Nanobody edits against a DUF4258 domain-containing protein

The site on this DUF4258 domain-containing protein, from a Candidatus Pacearchaeota archaeon, mixes hydrophobic strand residues with acidic and basic side chains. A nanobody must cover the oily surface without burying charges or leaving polar groups unpaired. All structures and binding effects here are computed, not measured.

Target sequence: MKIILTQHVKEQMEERGISEDEIINTIKYPENTRKIDELYYAQKKTAQGTIEVVYEKQSYIKVITVYPL

Starting nanobody: QVQLVESGGGLVQAGGSLRLSCAASGFTFDDYIMYWYRQAPGKEREWVAAINEPVGYTRYADSVKGRFTISRDNAKNTVYLQMNSLKPEDTAVYYCNVRPFGRRYSGASYWGQGTQVTVSA

The two are predicted to dock like this:
């Protein structure tokens, strides 16, 4: 499954201290996932705390936003 | 307190146009999506259009692509849905929705009361 990180999301990652690997692992191996309308909200605990990744799923995964919880 | 107030609905002939407005107030979210949804009688509510803030990226459901345009007037804190080439199938109550993102907002959304759009054949 291809995962797309836009430049906007990469800026959010840098600002919020979240790595690409953490995003990928959260999407692939979430501890909690909810679907609300067209969006998936996946959560996973990392070494620095729990993060939430919000993404769309089509033929590829487009990450909308990511933030620490 | 988040407030969303829709306006601009009404009765229009097929092929006609309407512009819906959603006046938003009562929040300071940094990262959010403004949506238009619609619900026809006896059907599930469906997504129509979205604009991501602050970036301004827009998205549309396939059924309305090329006919509807979502936009925002930052000075008025208002989101618009310009609806062109209307079809009877577009008949529904149209709802404005804001979905904020962040540690305090996981899955949260706020809805307006809706505005009726009726498209006659």
């Amino acid at each position: 499954m291809k995962i797309i990180l836009t430049q906007h999301v990469k800026e959010q990652m840098e600002e919020r201290g979240i790595s690409e690997d953490e995003i990928i692992n959260t999407i692939k191996y979430p501890e909690n996932t909810r679907k609300i309308d067209e969006l998936y909200y996946a959560q996973k605990k990392t070494a620095q705390g729990t993060i939430e990744v919000v993404y769309e799923k089509q033929s590829y995964i487009k990450v909308i936003t990511v933030y620490p919880l | 307190q988040v407030q969303l107030v829709e306006s601009g609905g009404g009765l229009v002939q097929a092929g006609g146009s309407l512009r819906l407005s959603c006046a938003a107030s009562g929040f300071t979210f940094d990262d959010y999506i403004m949506y238009w949804y619609r619900q026809a009688p006896g059907k599930e509510r469906e997504w129509v259009a979205a604009i991501n803030e602050p970036v301004g990226y827009t998205r549309y459901a396939d059924s309305v692509k090329g006919r509807f345009t979502i936009s925002r007037d930052n000075a008025k804190n208002t989101v618009y849905l310009q609806m062109n080439s209307l079809k009877p199938e577009d008949t529904a109550v149209y709802y404005c929705n804001v979905r904020p993102f962040g540690r305090r907002y996981s899955g949260a959304s706020y809805w307006g009361q809706g505005t009726q759009v009726t498209v006659s054949a």

Numbering is sequential along each chain, not by an antibody scheme. Each round edits the current lead, initially the starting nanobody, and is compared with it.

Round 1. S106V replaces a CDR3 serine that hydrogen-bonds to the target's Arg34 and Glu52. Computed binding goes down, and the variant has no reliable pose. Valine lacks the hydroxyl that probably suits these charged neighbours.

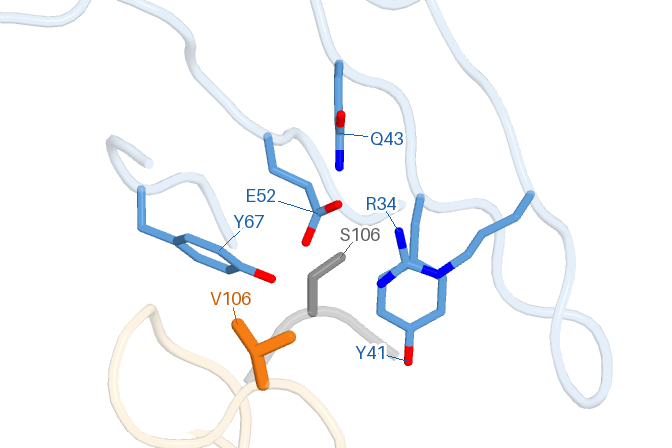
S106V near target Arg34 and Glu52, with the old side chain gray, the new one orange and target residues blue. In every panel, a dashed line is a polar contact in that particular model; the discussion ignores those that don't recur across predictions.

Round 2. N52Y and G56A in CDR2 accompany G107R in CDR3. Asn52 grazes target Ile64, Gly56 has no lasting contact, and Gly107 brushes target Arg34, Ile36 and Tyr41. The variant is predicted to bind more tightly and becomes the current lead. Tyr52 packs on target Ile64 and hydrogen-bonds to its backbone and to His8, while Ala56 stays unengaged. Arg107 lies along the target residues that glycine brushed, hydrogen-bonds to Asn32 and the Tyr41 backbone, and forms a salt bridge with Glu52, despite Arg34's like charge nearby. Both large side chains plausibly help, but their shares cannot be separated.

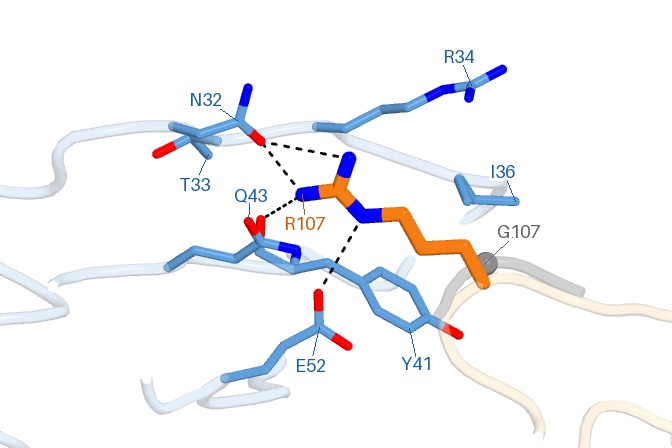
G107R among target Asn32, Arg34, Ile36, Tyr41 and Glu52.

Round 3. D31Q and Y35G in CDR1 join R99P in CDR3. Asp31 hydrogen-bonds to target Gln12 and Thr65, Tyr35 rests on target Glu38, and Arg99 contacts target Ile36 and pairs with Asp37. The combination ranks far worse, with no dependable pose. Lost polar contacts or a backbone disturbed by glycine and proline could be responsible.

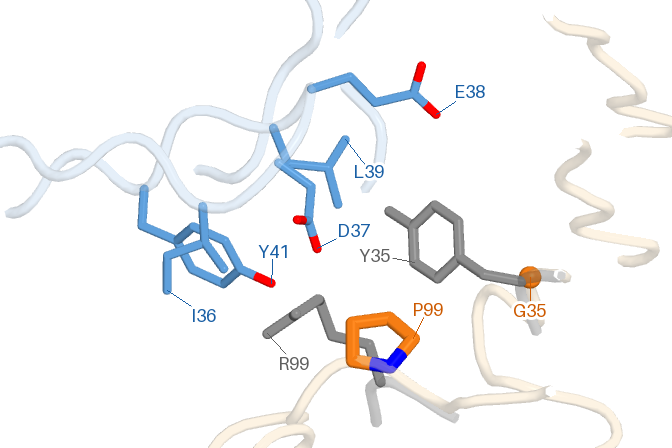
R99P and Y35G, overlaid on the lead's pose, near target Ile36, Asp37 and Glu38.

Round 4. Y52Q, F101L and R107T change the recently added tyrosine and arginine, plus a CDR3 phenylalanine nestled against target Leu39, Tyr41, Val54, Ile64, Thr65 and Tyr67. Predicted affinity falls sharply. The model cannot place the variant with confidence, perhaps because so much packing surface goes at once.

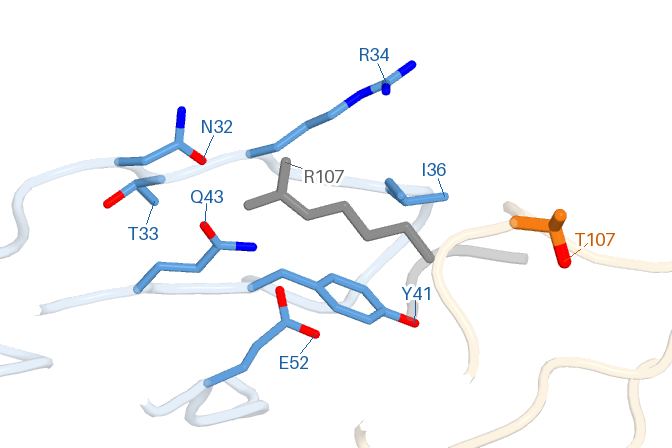
R107T, overlaid on the lead's pose, near target Arg34, Tyr41 and Glu52.

Round 5. Y57T shortens a CDR2 tyrosine that hydrogen-bonds to target Glu56 and lies against Glu56 and Lys62. This is expected to reduce affinity. Threonine only skims target Lys62, and the binder's Arg59, Ser106 and Arg107 lose polar contacts too. It keeps a hydroxyl but apparently lacks the reach.

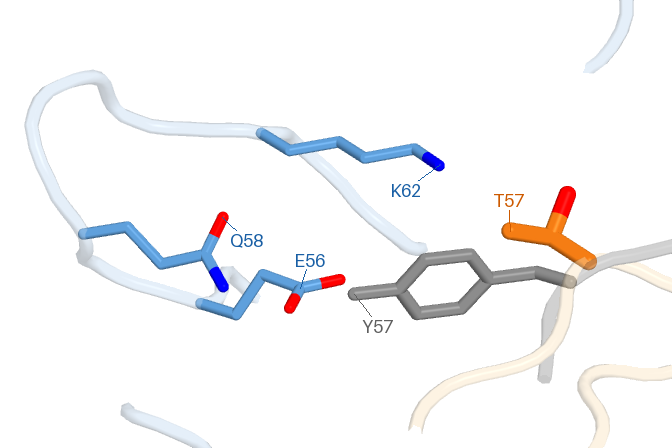
Y57T beside target Glu56 and Lys62.

Round 6. R103Y alters a CDR3 arginine resting on the target's terminal Leu69. The variant is predicted to bind worse. Tyrosine still packs there, but contacts with target Asp37, Glu38 and Glu52 lapse elsewhere. A rigid ring may shift the fit, or the positive charge may matter near the chain's end.

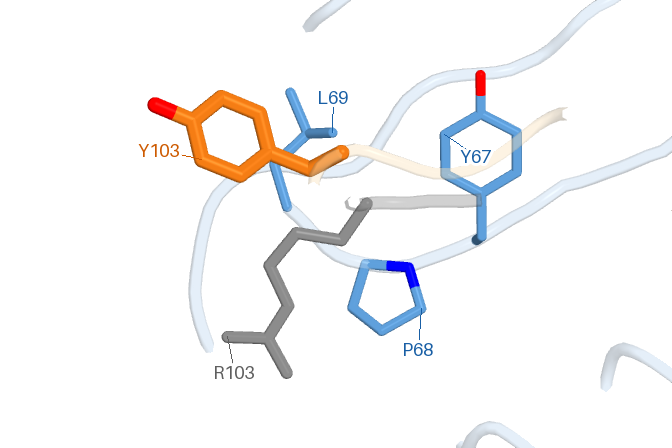
R103Y near target Tyr67, Pro68 and Leu69.

Round 7. G102I adds a branched side chain in CDR3, where glycine lightly meets target Tyr67. It ranks worse, and its placement is uncertain. The loop may need glycine's small size or backbone freedom.

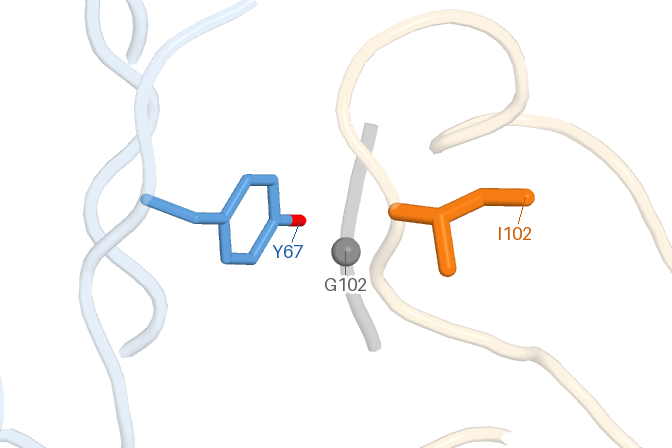
G102I beside target Tyr67.

Round 8. R59L removes a CDR2 arginine that forms salt bridges with target Glu38 and Glu56. Computed binding goes up, making this the current lead. Leu59 packs against target Glu56, framework Trp47 gains target Asp37, and binder Tyr57 gains target Ile64. Meanwhile the binder's Asp31 releases Gln12, and its Phe101 releases Leu39 and Ile64. Exposed salt bridges often repay little of the cost of shedding water, so compact packing may be worth more here.

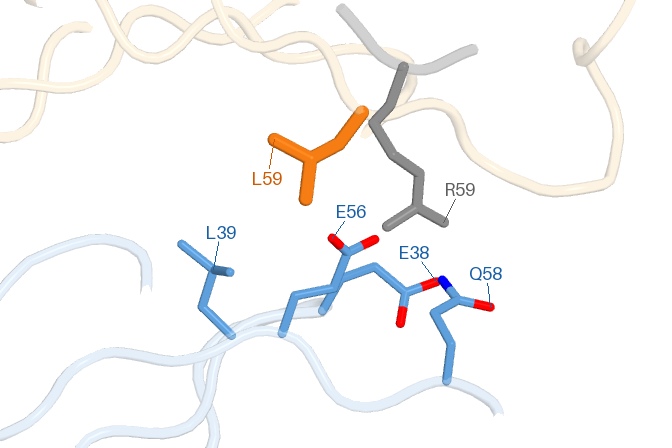
R59L near target Glu38, Leu39 and Glu56.

Round 9. Y52I replaces the tyrosine that now hydrogen-bonds to target His8 and packs on His8 and Ile64. The variant is predicted to bind far more weakly, and no convincing pose emerges. Hydrophobicity alone seems insufficient without the ring's reach and hydroxyl.

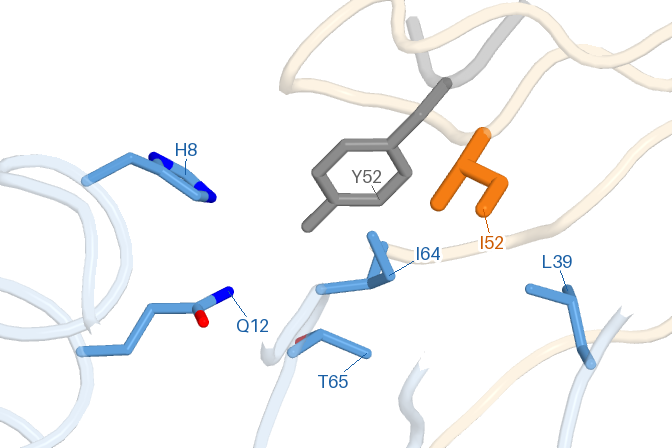
Y52I near target His8, Ile64 and Thr65.

Round 10. R103K swaps an arginine that now both packs on target Leu69 and hydrogen-bonds to its backbone. Predicted binding is essentially unchanged, and the lead keeps arginine. Lysine retains the packing without the hydrogen bond, suggesting that a long, flexible, positive side chain is enough.

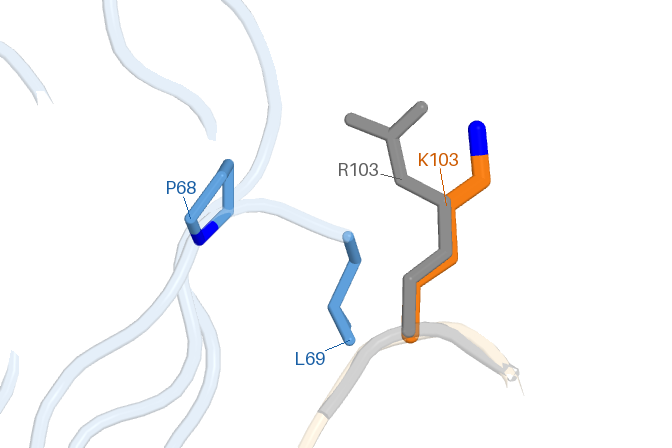
R103K beside target Pro68 and Leu69.

Round 11. D31N, Y52M and R107E come together. Asp31 hydrogen-bonds to target Thr65, Tyr52 engages target His8 and Ile64, and Arg107 now lies against the like-charged target Arg34. Computed binding drops steeply, with no trustworthy pose. Any benefit from placing an acid near Arg34 could be masked by the loss of the tyrosine or the aspartate.

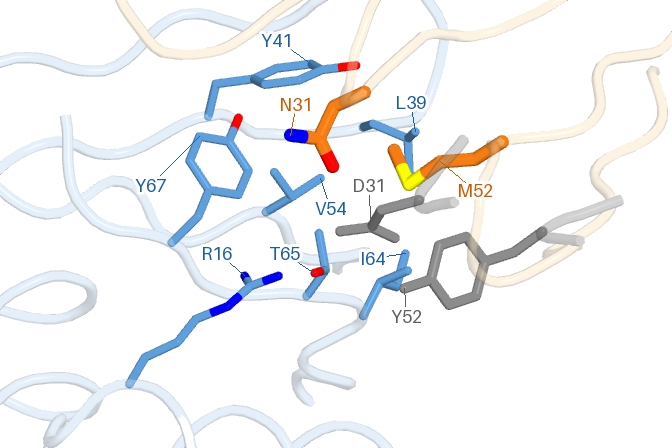
Y52M and D31N near target Arg16, Ile64 and Thr65.

Round 12. D31Y, R103W and R107E replace residues touching target Thr65, Leu69 and Arg34, respectively. This set is expected to reduce affinity greatly, and the pose is unresolved. Tyr52 is intact this time, so the added rings or the charge reversal presumably carry the cost, though none is tested alone.

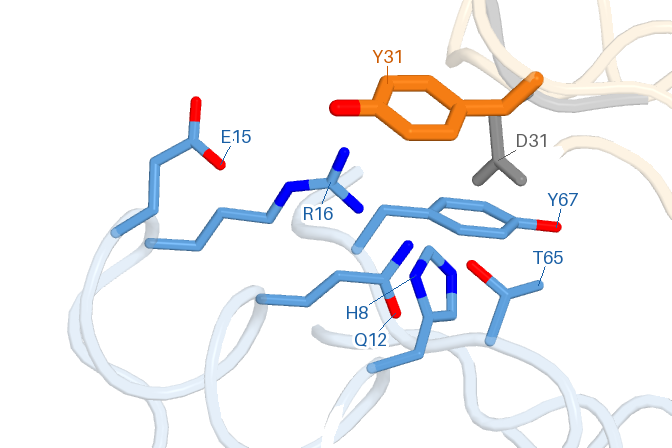
D31Y, overlaid on the lead's pose, near target Gln12, Arg16 and Thr65.

Round 13. Y35N shrinks a CDR1 tyrosine that by now only grazes target Asp37 and Leu39. The variant is predicted to bind better and becomes the current lead. Asn35 merely brushes target Asp37, while binder Tyr57 regains packing on target Glu56. Removing an underused ring may let its neighbours settle, but the contacts explain little.

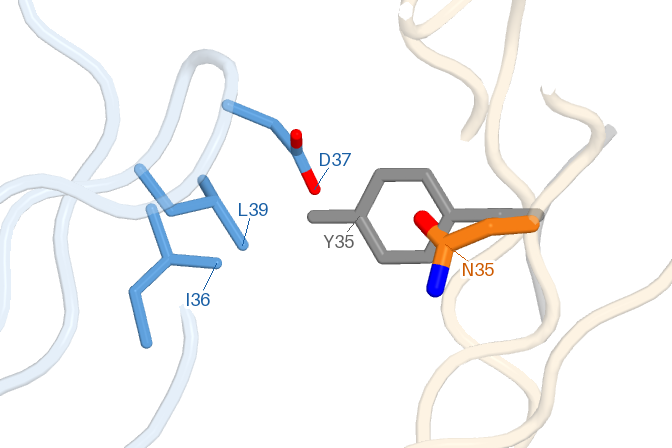
Y35N near target Asp37 and Leu39.

Round 14. F101V, G102W and R103W rework consecutive CDR3 positions. Phe101 packs on target Tyr41, Val54, Thr65 and Tyr67, Gly102 skims Tyr67, and Arg103 holds Leu69. The result ranks far worse and cannot be docked reliably. Valine probably underfills the hydrophobic patch while the tryptophans crowd the loop.

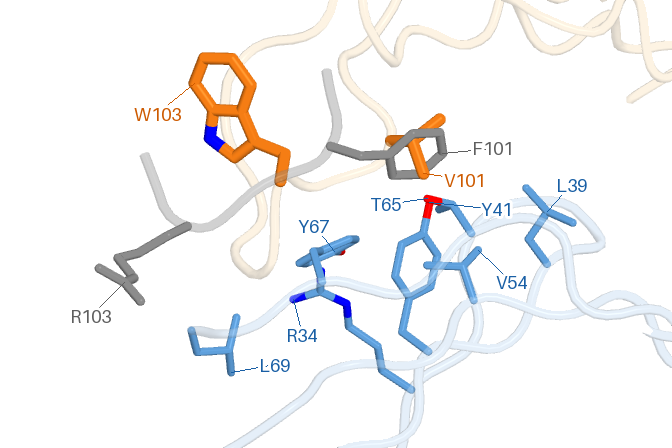
F101V and R103W near target Tyr41, Val54, Tyr67 and Leu69.

Round 15. R99T shortens an arginine now in only glancing contact with target Ile36, Asp37 and Tyr41. Predicted affinity declines. Threonine retains just a faint touch on target Tyr41. Such light contacts hardly explain the loss, though arginine may attract Asp37 from a distance or support CDR3.

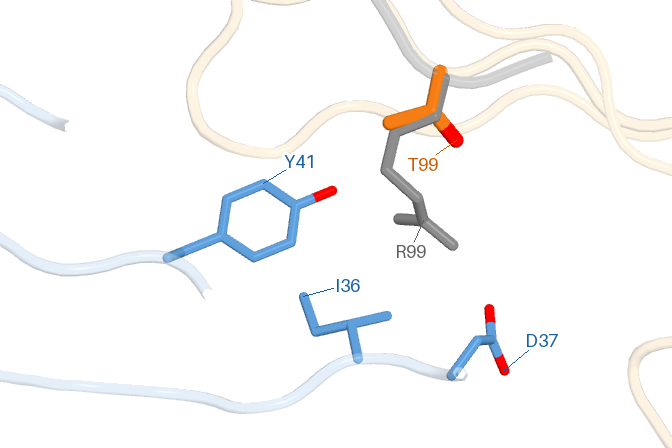
R99T near target Ile36, Asp37 and Tyr41.

Round 16. F101L, R103G and A108G trim CDR3. Phe101 covers the patch around target Tyr41, Arg103 holds target Leu69, and Ala108 has no persistent contact. The variant is predicted to bind more weakly. Leu101 keeps target Tyr41 and Tyr67 but loses Val54 and Thr65, Gly103 only skirts the target's end, and Gly108 stays unengaged. Binder Asp31 gains target Gln12 and Arg16, and binder Leu59 gains Leu39, apparently too little to compensate.

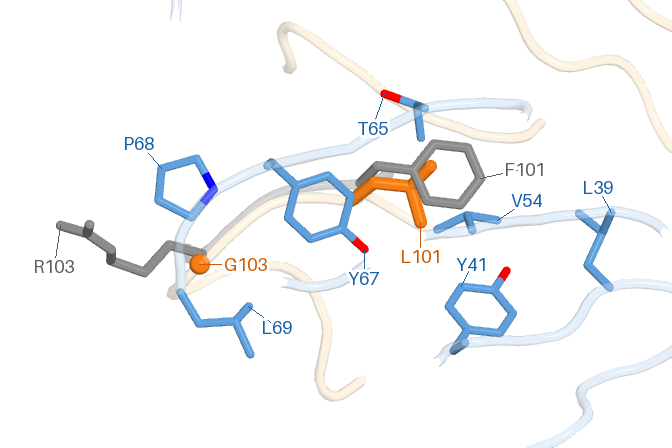
F101L and R103G near target Tyr41, Val54, Tyr67 and Leu69.

Round 17. F101L alone replaces the ring lying on target Tyr41, Val54, Thr65 and Tyr67. Computed binding goes down sharply. Leucine again misses Val54 and Thr65, and the binder's new contacts with target Arg16 and Leu39 do not rescue it. The broad ring seems necessary to span this patch. Why the accompanying glycines soften the loss in round 16 is unclear from the contacts.

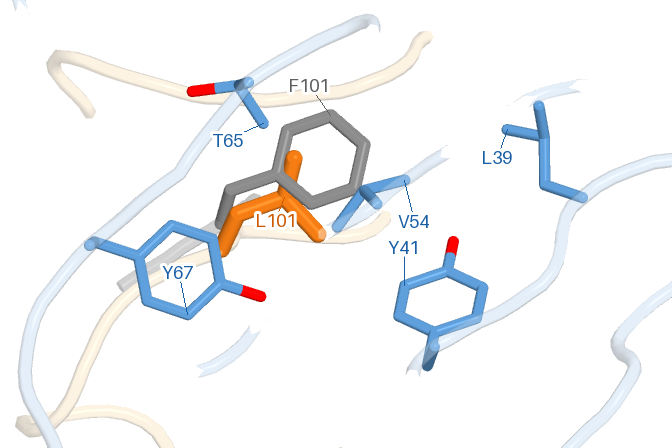
F101L near target Tyr41, Val54, Thr65 and Tyr67.

Round 18. S106N enlarges a serine that now only brushes target Arg34. It ranks worse, and asparagine finds no stable partner. With valine also unfavorable here, serine's small size may matter as much as its polarity.

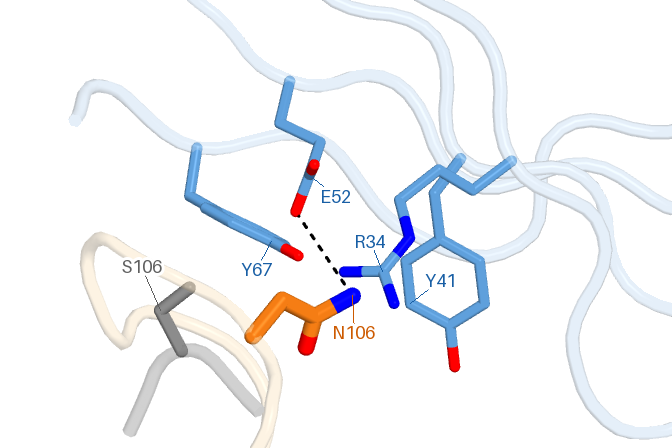
S106N near target Arg34 and Glu52.

Round 19. Y52L, L59R and R103Q replace the tyrosine on target His8, Ile64 and Thr65, the leucine on target Glu56, and the arginine on target Leu69. The variant is predicted to bind much worse. Leu52 keeps only Ile64, and Gln103 packs on Leu69 without the hydrogen bond. Arg59 restores the Glu56 salt bridge and contacts the target's Asp37 to Leu39 stretch, while binder Trp47 loses Glu38. Further salt bridges form elsewhere, yet they seem not to offset the losses, consistent with rounds 8 and 9.

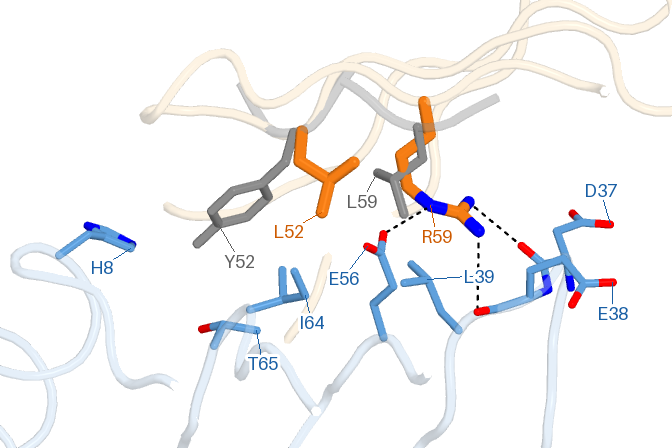
L59R and Y52L near target His8, Glu38, Glu56 and Ile64.

The best design is the lead from round 13, carrying Y35N, N52Y, G56A, R59L and G107R. It is predicted to bind far better than the start, with moderate confidence in the modelled interface.

Final nanobody: QVQLVESGGGLVQAGGSLRLSCAASGFTFDDYIMNWYRQAPGKEREWVAAIYEPVAYTLYADSVKGRFTISRDNAKNTVYLQMNSLKPEDTAVYYCNVRPFGRRYSRASYWGQGTQVTVSA

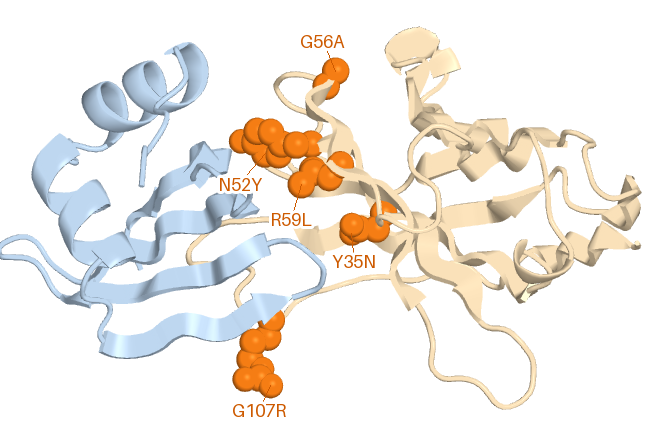
The final complex, with the target pale blue, the binder pale orange and side chains that differ from the start as orange spheres.

The predictions favor an interface carried by aromatic binder residues: Phe101 across target Tyr41, Val54, Thr65 and Tyr67, Tyr52 between target His8 and Ile64, and Tyr57 along target Glu56, Lys62 and Ile64. Framework Tyr37 and Trp47 also meet the target's Asp37 and Glu38 loop, though neither is varied.

Around this core, the predictions prefer leucine to arginine at binder position 59, asparagine to tyrosine at 35, arginine to threonine at 99, and arginine or lysine at 103. Asp31 and Arg107 change only alongside other edits, so their individual value remains uncertain. The computed outcomes argue against shrinking the core rings, enlarging Gly102 or Ser106, and assuming that extra salt bridges will tighten binding.